# Nanobody substitutions against a DinI family protein

The starting design is a 123-residue nanobody that sits against its target, a DinI family protein, through its CDR2 and CDR3 loops. None of these binders was made or assayed, so every structure and binding effect is a prediction.

Target sequence: MRIEIMLVKNQKTSQSVVDAFREEVDKRVIALFPNAVVQVRQGSYNKIEMPGVEVDEDRRRLNDLLQNVWADDSWLH

Starting design: EVQLLESGGGEVQPGGSLRLSCAASGFTFSKYSMSWYRQAPGKQREWVSTIGNPGFIDYAESVKGRFTISRDNAKNTLYLQMSSLRAEDTAVYYCAKDKEADTIDYGDDNHYWGQGTLVTVKP

In silico complex, binder last:
Amino acid sequence: MRIEIMLVKNQKTSQSVVDAFREEVDKRVIALFPNAVVQVRQGSYNKIEMPGVEVDEDRRRLNDLLQNVWADDSWLH
Amino acid sequence: EVQLLESGGGEVQPGGSLRLSCAASGFTFSKYSMSWYRQAPGKQREWVSTIGNPGFIDYAESVKGRFTISRDNAKNTLYLQMSSLRAEDTAVYYCAKDKEADTIDYGDDNHYWGQGTLVTVKP
């Protein structure tokens, strides 16, 4: 199971923000899927890919998790 | 052939509501993330909202709390419920389909687009 996230590179997404995001996503994903691999990088726009997540319920759980981290900045504190 | 047909646009007073629909065909609708974009005259197209498959909903800050994206996979239809409309919401609204399944992609170049539906909020 692999989760690949690209974060848009702009003044709001400093390296420290990217690192905090990666740590929070990794923590939450591993709690659900201990063998998952999370990769976070910066690029021209935001993108989320979940190659090899074939079970719809697993994708739902991952999407719900990512939505909570994505929309909530509580992990920055 | 991917086809996206938007409808539900029109004229509305400030504070009013509209519901946009996008009828999709030519692909397995339930496998793809769908988005709404809008373009005001003389401006670049801007992202409005995205809905994943399944789950994952995101909004531009300018519309958060006023717009609600939803989908009905049985009807192959994407919706945007707009409320508390303002003059700055005046634009052509586009339905957008990600080019790749099981991906949530915010890049302009990675979508197929509908023809758009005009929303005019009278000053």
């Amino acid at each position: 199971m692999r989760i690949e996230i690209m974060l848009v590179k702009n003044q709001k997404t400093s390296q420290s923000v990217v690192d905090a995001f990666r740590e929070e996503v990794d923590k939450r994903v591993i709690a659900l899927f201990p063998n998952a691999v999370v990769q976070v990088r910066q690029g021209s726009y935001n993108k989320i890919e979940m190659p090899g997540v074939e079970v719809d319920e697993d994708r739902r759980r991952l999407n719900d998790l990512l939505q909570n981290v994505w929309a909530d900045d509580s992990w920055l504190h | 052939e991917v086809q996206l047909l938007e409808s539900g646009g029109g004229e509305v007073q400030p504070g009013g509501s509209l519901r946009l629909s996008c009828a999709a065909s030519g692909f397995t609708f339930s496998k793809y993330s769908m988005s709404w974009y809008r373009q005001a005259p003389g401006k670049q197209r801007e992202w409005v909202s995205t809905i994943g498959n399944p789950g994952f909903i995101d909004y531009a800050e300018s519309v958060k709390g006023r717009f609600t994206i939803s989908r009905d996979n049985a009807k192959n239809t994407l919706y945007l419920q707009m409320s508390s409309l303002r003059a700055e919401d005046t634009a052509v609204y586009y339905c957008a389909k990600d080019k790749e399944a099981d991906t949530i992609d915010y890049g302009d170049d990675n979508h197929y687009w509908g023809q758009g539906t005009l929303v005019t909020v009278k000053p």

Numbering is sequential along each chain and follows no antibody scheme. CDR2 lies mainly against a helical stretch of the target. Binder Pro54 meets target Arg59, Arg60 and Asn63, while binder Phe56 nestles among target Ile48, Asn63, Leu66, Gln67 and Trp70. CDR3 follows a target strand and its adjoining loop, where binder Ile104 and Tyr106 make backbone hydrogen bonds to target Ile48 and Asn46, respectively. Binder Asp102 forms a salt bridge with target Arg59, as binder Asp105 does with target Lys47.

All substitutions are in the binder. Each design is built from and compared with the current lead, the best design so far.

Design 1. What does Pro54Ile do in CDR2? Result: Predicted affinity falls, and the starting design remains the current lead. Proline rests against target Arg59 and Arg60, with a backbone hydrogen bond to Asn63. The variant cannot be placed reliably, so contacts do not explain the drop.

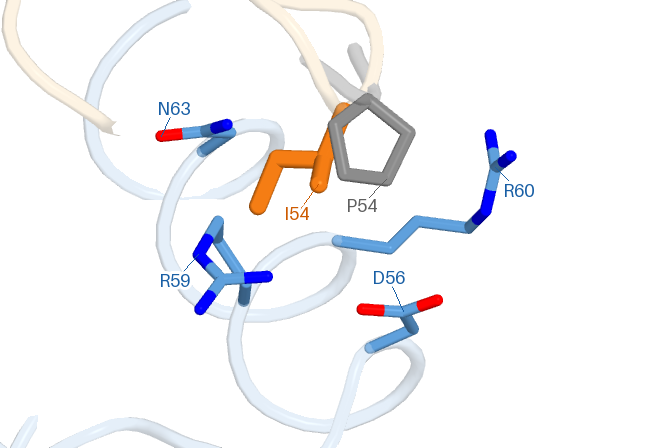
Pro54Ile is overlaid on the earlier pose near target Asp56, Arg59, Arg60 and Asn63, with the old side chain gray, the new one orange and target residues blue. Throughout, dashed lines are the polar contacts of just the one model drawn; the text follows the consensus of the predictions, so the two can differ.

Design 2. How does Phe56Tyr/Thr103Leu fare? Result: It ranks lower and is set aside. Tyrosine adds a hydroxyl to the ring beside target Ile48 and Leu66, and leucine replaces a threonine that leans on target Lys47. With no dependable pose, either could be responsible.

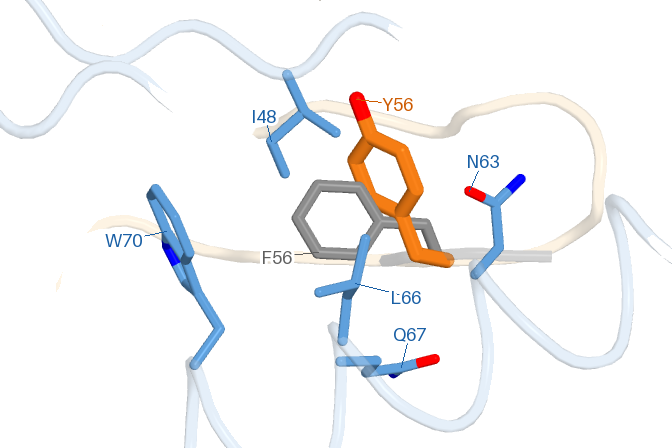
Phe56Tyr is overlaid on the earlier pose among target Ile48, Asn63, Leu66, Gln67 and Trp70.

Design 3. What follows from Asp102Tyr/Gly107Asn in CDR3? Result: Computed binding goes up, and this becomes the current lead. Position 102 trades its salt bridge for packing against target Arg59, whose flat charged group can suit an aromatic ring. Asn107 lies against target Tyr45, which glycine only grazes. The added packing may explain the gain, though neither substitution is tried alone.

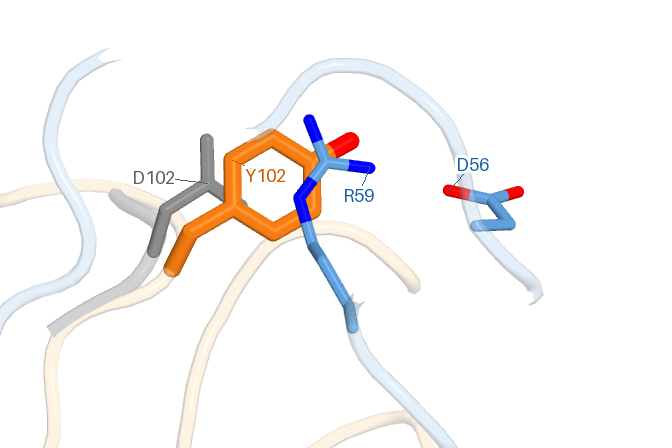
Asp102Tyr is shown with target Asp56 and Arg59.

Design 4. What happens with Tyr106Ile? Result: Predicted affinity falls sharply, so tyrosine stays. Besides its backbone bond, Tyr106 fits against target Asn46 and Trp70. The variant has no trustworthy pose, but a short, branched side chain is plausibly a poor replacement for the broad ring.

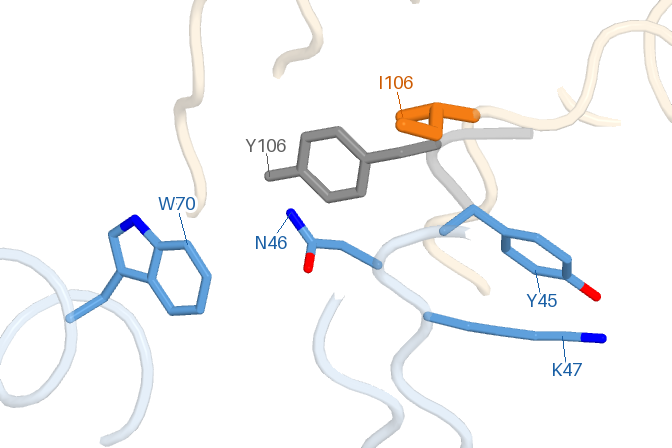
Tyr106Ile is shown with target Tyr45, Asn46, Lys47 and Trp70.

Design 5. How does Phe56Asn/Thr103Ser compare? Result: It ranks far lower and is dropped. Both side chains shrink, and no clear pose emerges. Polar asparagine probably cannot replace the ring against target Ile48, Leu66 and Trp70, while serine may offer target Lys47 less surface.

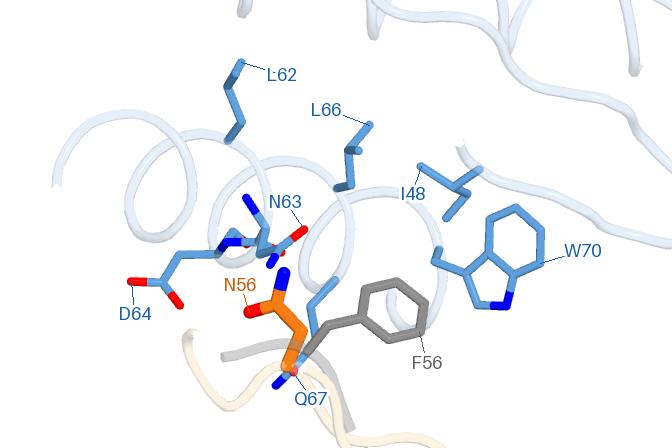
Phe56Asn is overlaid on the earlier pose near target Ile48, Asn63, Leu66, Gln67 and Trp70.

Design 6. What is the effect of Phe56Ser/Asn107Thr? Result: Computed binding goes down steeply, and the current lead stands. The variant's placement is uncertain. Serine would leave much of the Phe56 site empty, although disturbing the contact between binder Asn107 and target Tyr45 could also contribute.

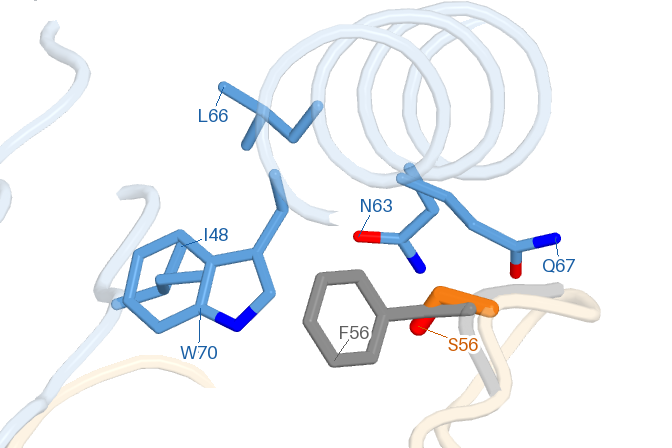
Phe56Ser is overlaid on the earlier pose among target Ile48, Asn63, Leu66, Gln67 and Trp70.

Design 7. Where does Phe56Ile/Asp58Leu rank? Result: It ranks much lower, and neither substitution is kept. Isoleucine is hydrophobic but lacks the flat ring, and leucine's side chain cannot hydrogen-bond to target Trp70, the partner of binder Asp58. Without a reliable pose, both explanations remain inferences.

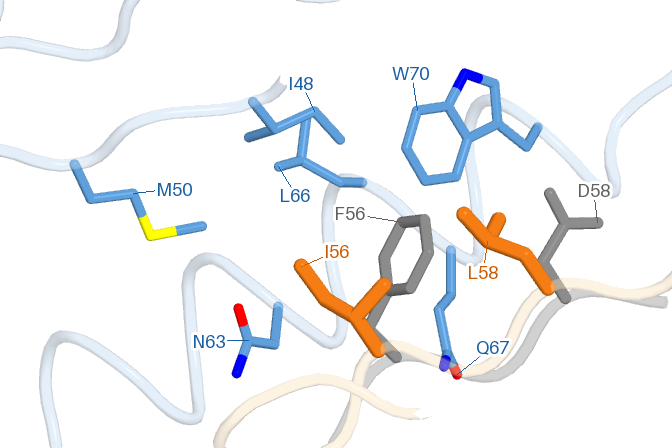
Phe56Ile/Asp58Leu is shown with target Ile48, Met50, Asn63, Leu66, Gln67 and Trp70.

Design 8. What does Phe56Leu/Asp105Arg do? Result: Predicted affinity falls a long way, leaving the current lead in place. No convincing pose emerges. Arginine puts a positive charge where Asp105 pairs with target Lys47, so repulsion may compound the loss of the ring at binder position 56.

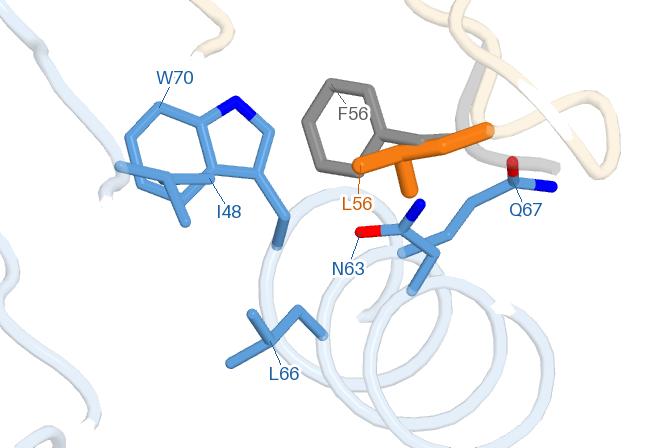
Phe56Leu is overlaid on the earlier pose among target Ile48, Asn63, Leu66, Gln67 and Trp70.

Design 9. How does Asp108Pro fare in CDR3? Result: It ranks higher and becomes the current lead. Aspartate has no consistent contact with the target, whereas proline settles against target Tyr45. Proline rings often pair well with aromatic faces, and this one may also steady the loop.

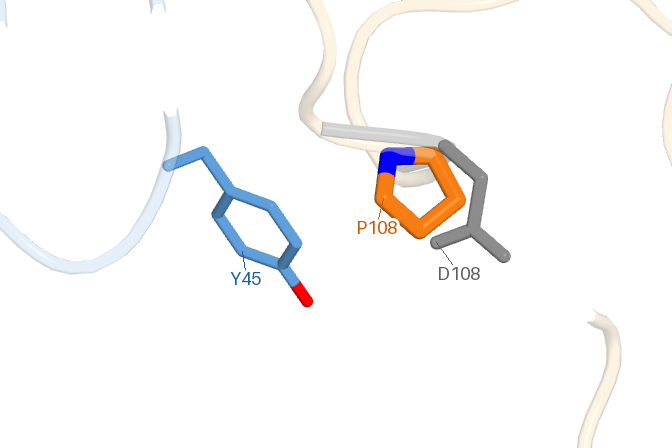
Asp108Pro is shown with target Tyr45.

Design 10. What comes of Glu100Asn? Result: Computed binding is about level, so glutamate stays. Glu100 sits near the like charge of target Glu49, while asparagine makes no lasting contact. Any repulsion there seems to cost little.

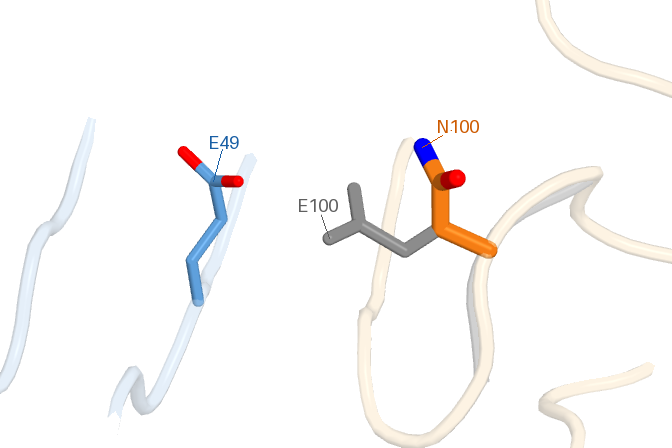
Glu100Asn is shown with target Glu49.

Design 11. What is the effect of Ile57Tyr? Result: Predicted affinity is essentially unchanged, and the current lead stands. Tyrosine keeps the backbone hydrogen bond to target Gln67 and adds packing against it. Elsewhere, binder Asn53, Pro54 and Tyr102 gain contacts with target Arg59, Asp56 and Met50, respectively. Why these bring no benefit is unclear.

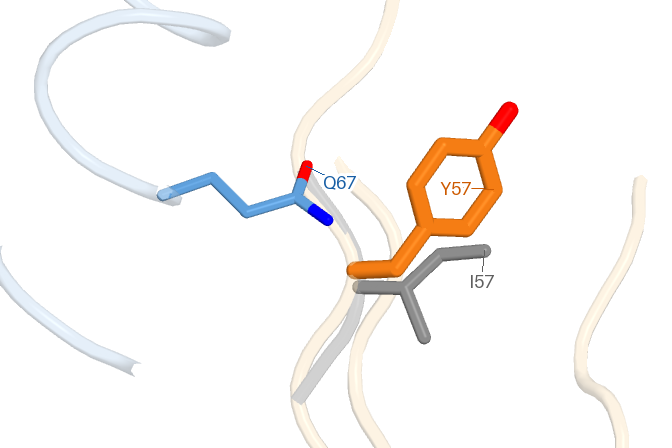
Ile57Tyr is shown with target Gln67.

Design 12. How does Asp58Trp/Thr103Glu compare? Result: It ranks far lower and is discarded. Binder Asp58 hydrogen-bonds to target Trp70, and binder Thr103 touches target Lys47. The variant cannot be positioned with confidence, but tryptophan may crowd its site, and glutamate may be repelled by target Glu49.

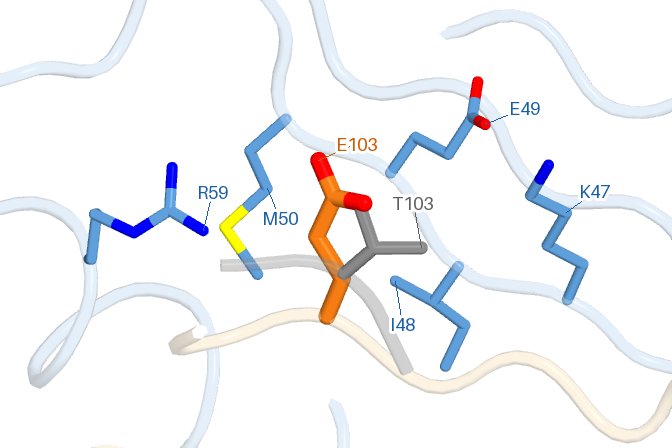
Thr103Glu is shown with target Lys47, Ile48, Glu49, Met50 and Arg59.

Design 13. What happens with Phe56Asn/Tyr106Ser? Result: Computed binding goes down heavily, and both original residues stay. Small polar groups replace the CDR2 ring beside target Ile48 and Leu66 and the CDR3 ring beside target Asn46. The pose is unresolved, but both loops probably lose packing.

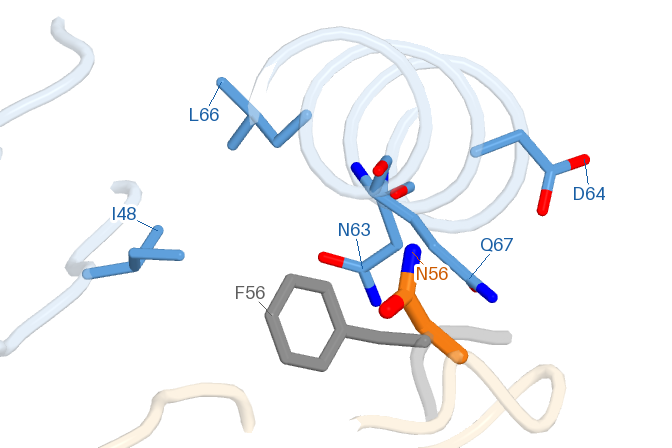
Phe56Asn is overlaid on the earlier pose near target Ile48, Asn63, Asp64, Leu66 and Gln67.

Design 14. What does Pro54Ile/Ile57Thr do? Result: Predicted affinity rises, making this the current lead. Ile54 keeps proline's contacts and also reaches target Asp56. Thr57 retains the backbone bond to target Gln67 and adds a side-chain hydrogen bond to it. Pro54Ile alone ranks lower in design 1, so its effect may depend on Thr57 or the intervening CDR3 substitutions, or Thr57 may outweigh its cost.

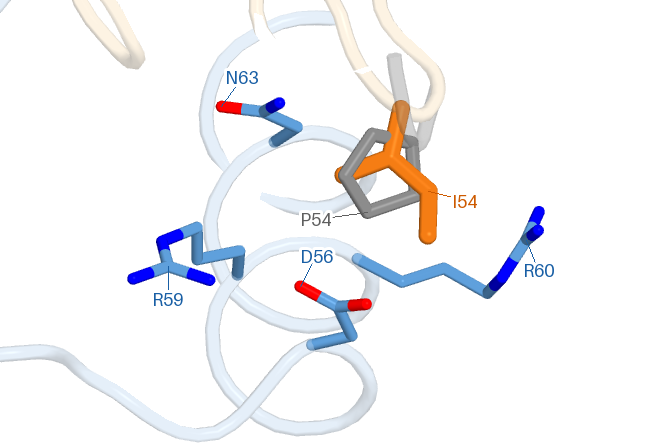
Pro54Ile is shown with target Asp56, Arg59, Arg60 and Asn63.

Design 15. Where does Asp105Glu/Tyr106Gln rank? Result: It ranks much lower and is not kept. Glutamate preserves the charge facing target Lys47 but lengthens the side chain, and glutamine removes the ring beside target Asn46. There is no dependable pose. Ring loss would fit design 4, though the two effects cannot be separated.

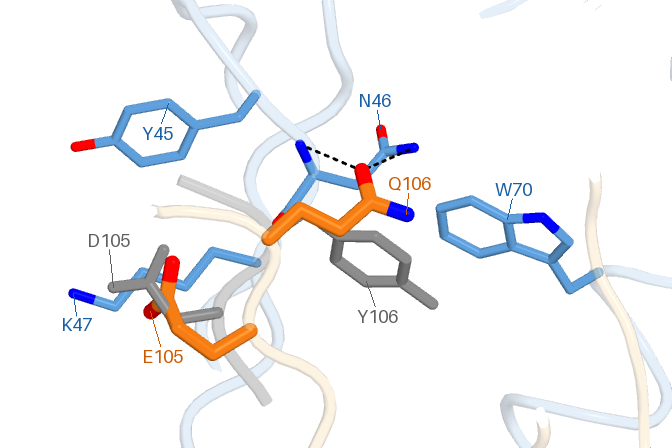
Asp105Glu/Tyr106Gln is shown with target Tyr45, Asn46, Lys47 and Trp70.

Design 16. What follows from Tyr106Leu? Result: Predicted affinity falls steeply, and tyrosine is retained. Leucine keeps the contacts with target Asn46 and also touches Tyr45, but the nanobody shifts. Binder Ile54 loses target Arg59, Arg60 and Asn63 and meets Asp64, while binder Asn53 gains hydrogen bonds to target Asn63 and Gln67. This suggests that the tyrosine helps seat the whole binder.

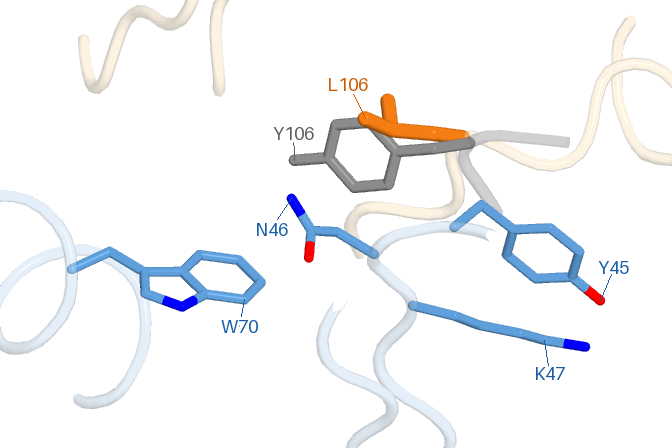
Tyr106Leu is shown with target Tyr45, Asn46, Lys47 and Trp70.

Design 17. How does Ile54Arg fare? Result: Computed binding goes down sharply, so isoleucine stays. It lies against target Asp56, Arg59 and Arg60, where the arginines would plausibly repel another positive charge. No reliable pose is available to confirm this.

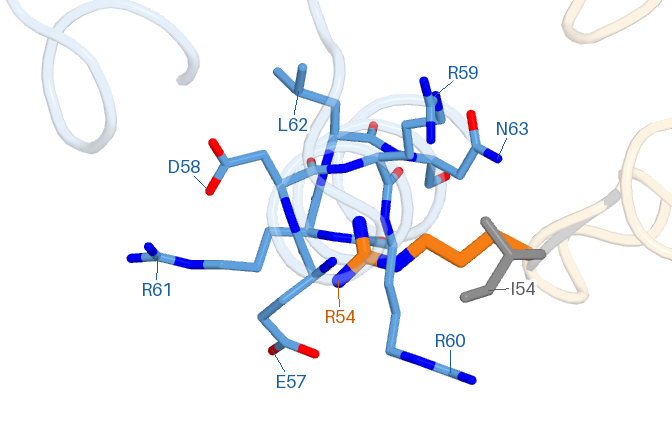
Ile54Arg is overlaid on the earlier pose beside target residues Glu57 through Asn63.

Design 14 is the best overall, carrying Pro54Ile/Ile57Thr/Asp102Tyr/Gly107Asn/Asp108Pro. It ranks far higher than the starting design, and its interface is predicted with moderate confidence.

Final design: EVQLLESGGGEVQPGGSLRLSCAASGFTFSKYSMSWYRQAPGKQREWVSTIGNIGFTDYAESVKGRFTISRDNAKNTLYLQMSSLRAEDTAVYYCAKDKEAYTIDYNPDNHYWGQGTLVTVKP

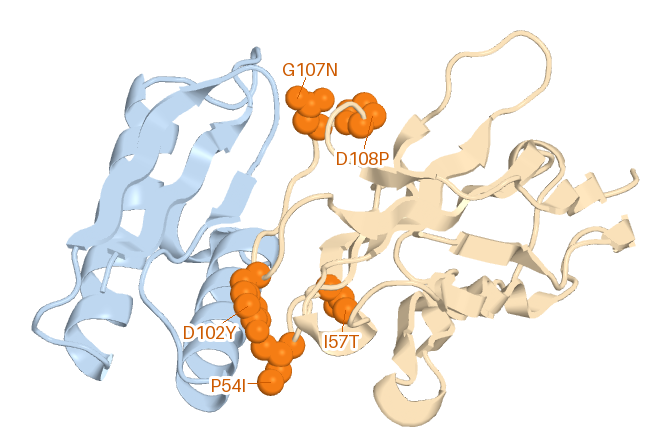
The whole final complex is shown with the target pale blue, the binder pale orange and the side chains that differ from the start as orange spheres.

Against this target, the predictions favor an aromatic residue in each contacting loop: binder Phe56 against the patch around target Ile48 and Leu66, and binder Tyr106 beside target Asn46. Single substitutions support Tyr106 directly. Every design replacing Phe56 ranks lower, but each also carries a second substitution.

In CDR2, the favored combination has nonpolar Ile54 along target Arg59 and Arg60, with Thr57 and Asp58 offering hydrogen bonds to target Gln67 and Trp70. In CDR3, it keeps the backbone pairing of Ile104 with target Ile48 and the negative charge of Asp105 at target Lys47. It adds packing from Tyr102 on target Arg59 and from Asn107 and Pro108 on target Tyr45.

The predictions argue against replacing binder Phe56 or Tyr106 and against arginine at position 54. Less certainly, since the evidence comes from paired substitutions, they disfavor a positive charge at 105, a large nonpolar residue at 58 and replacement of Thr103.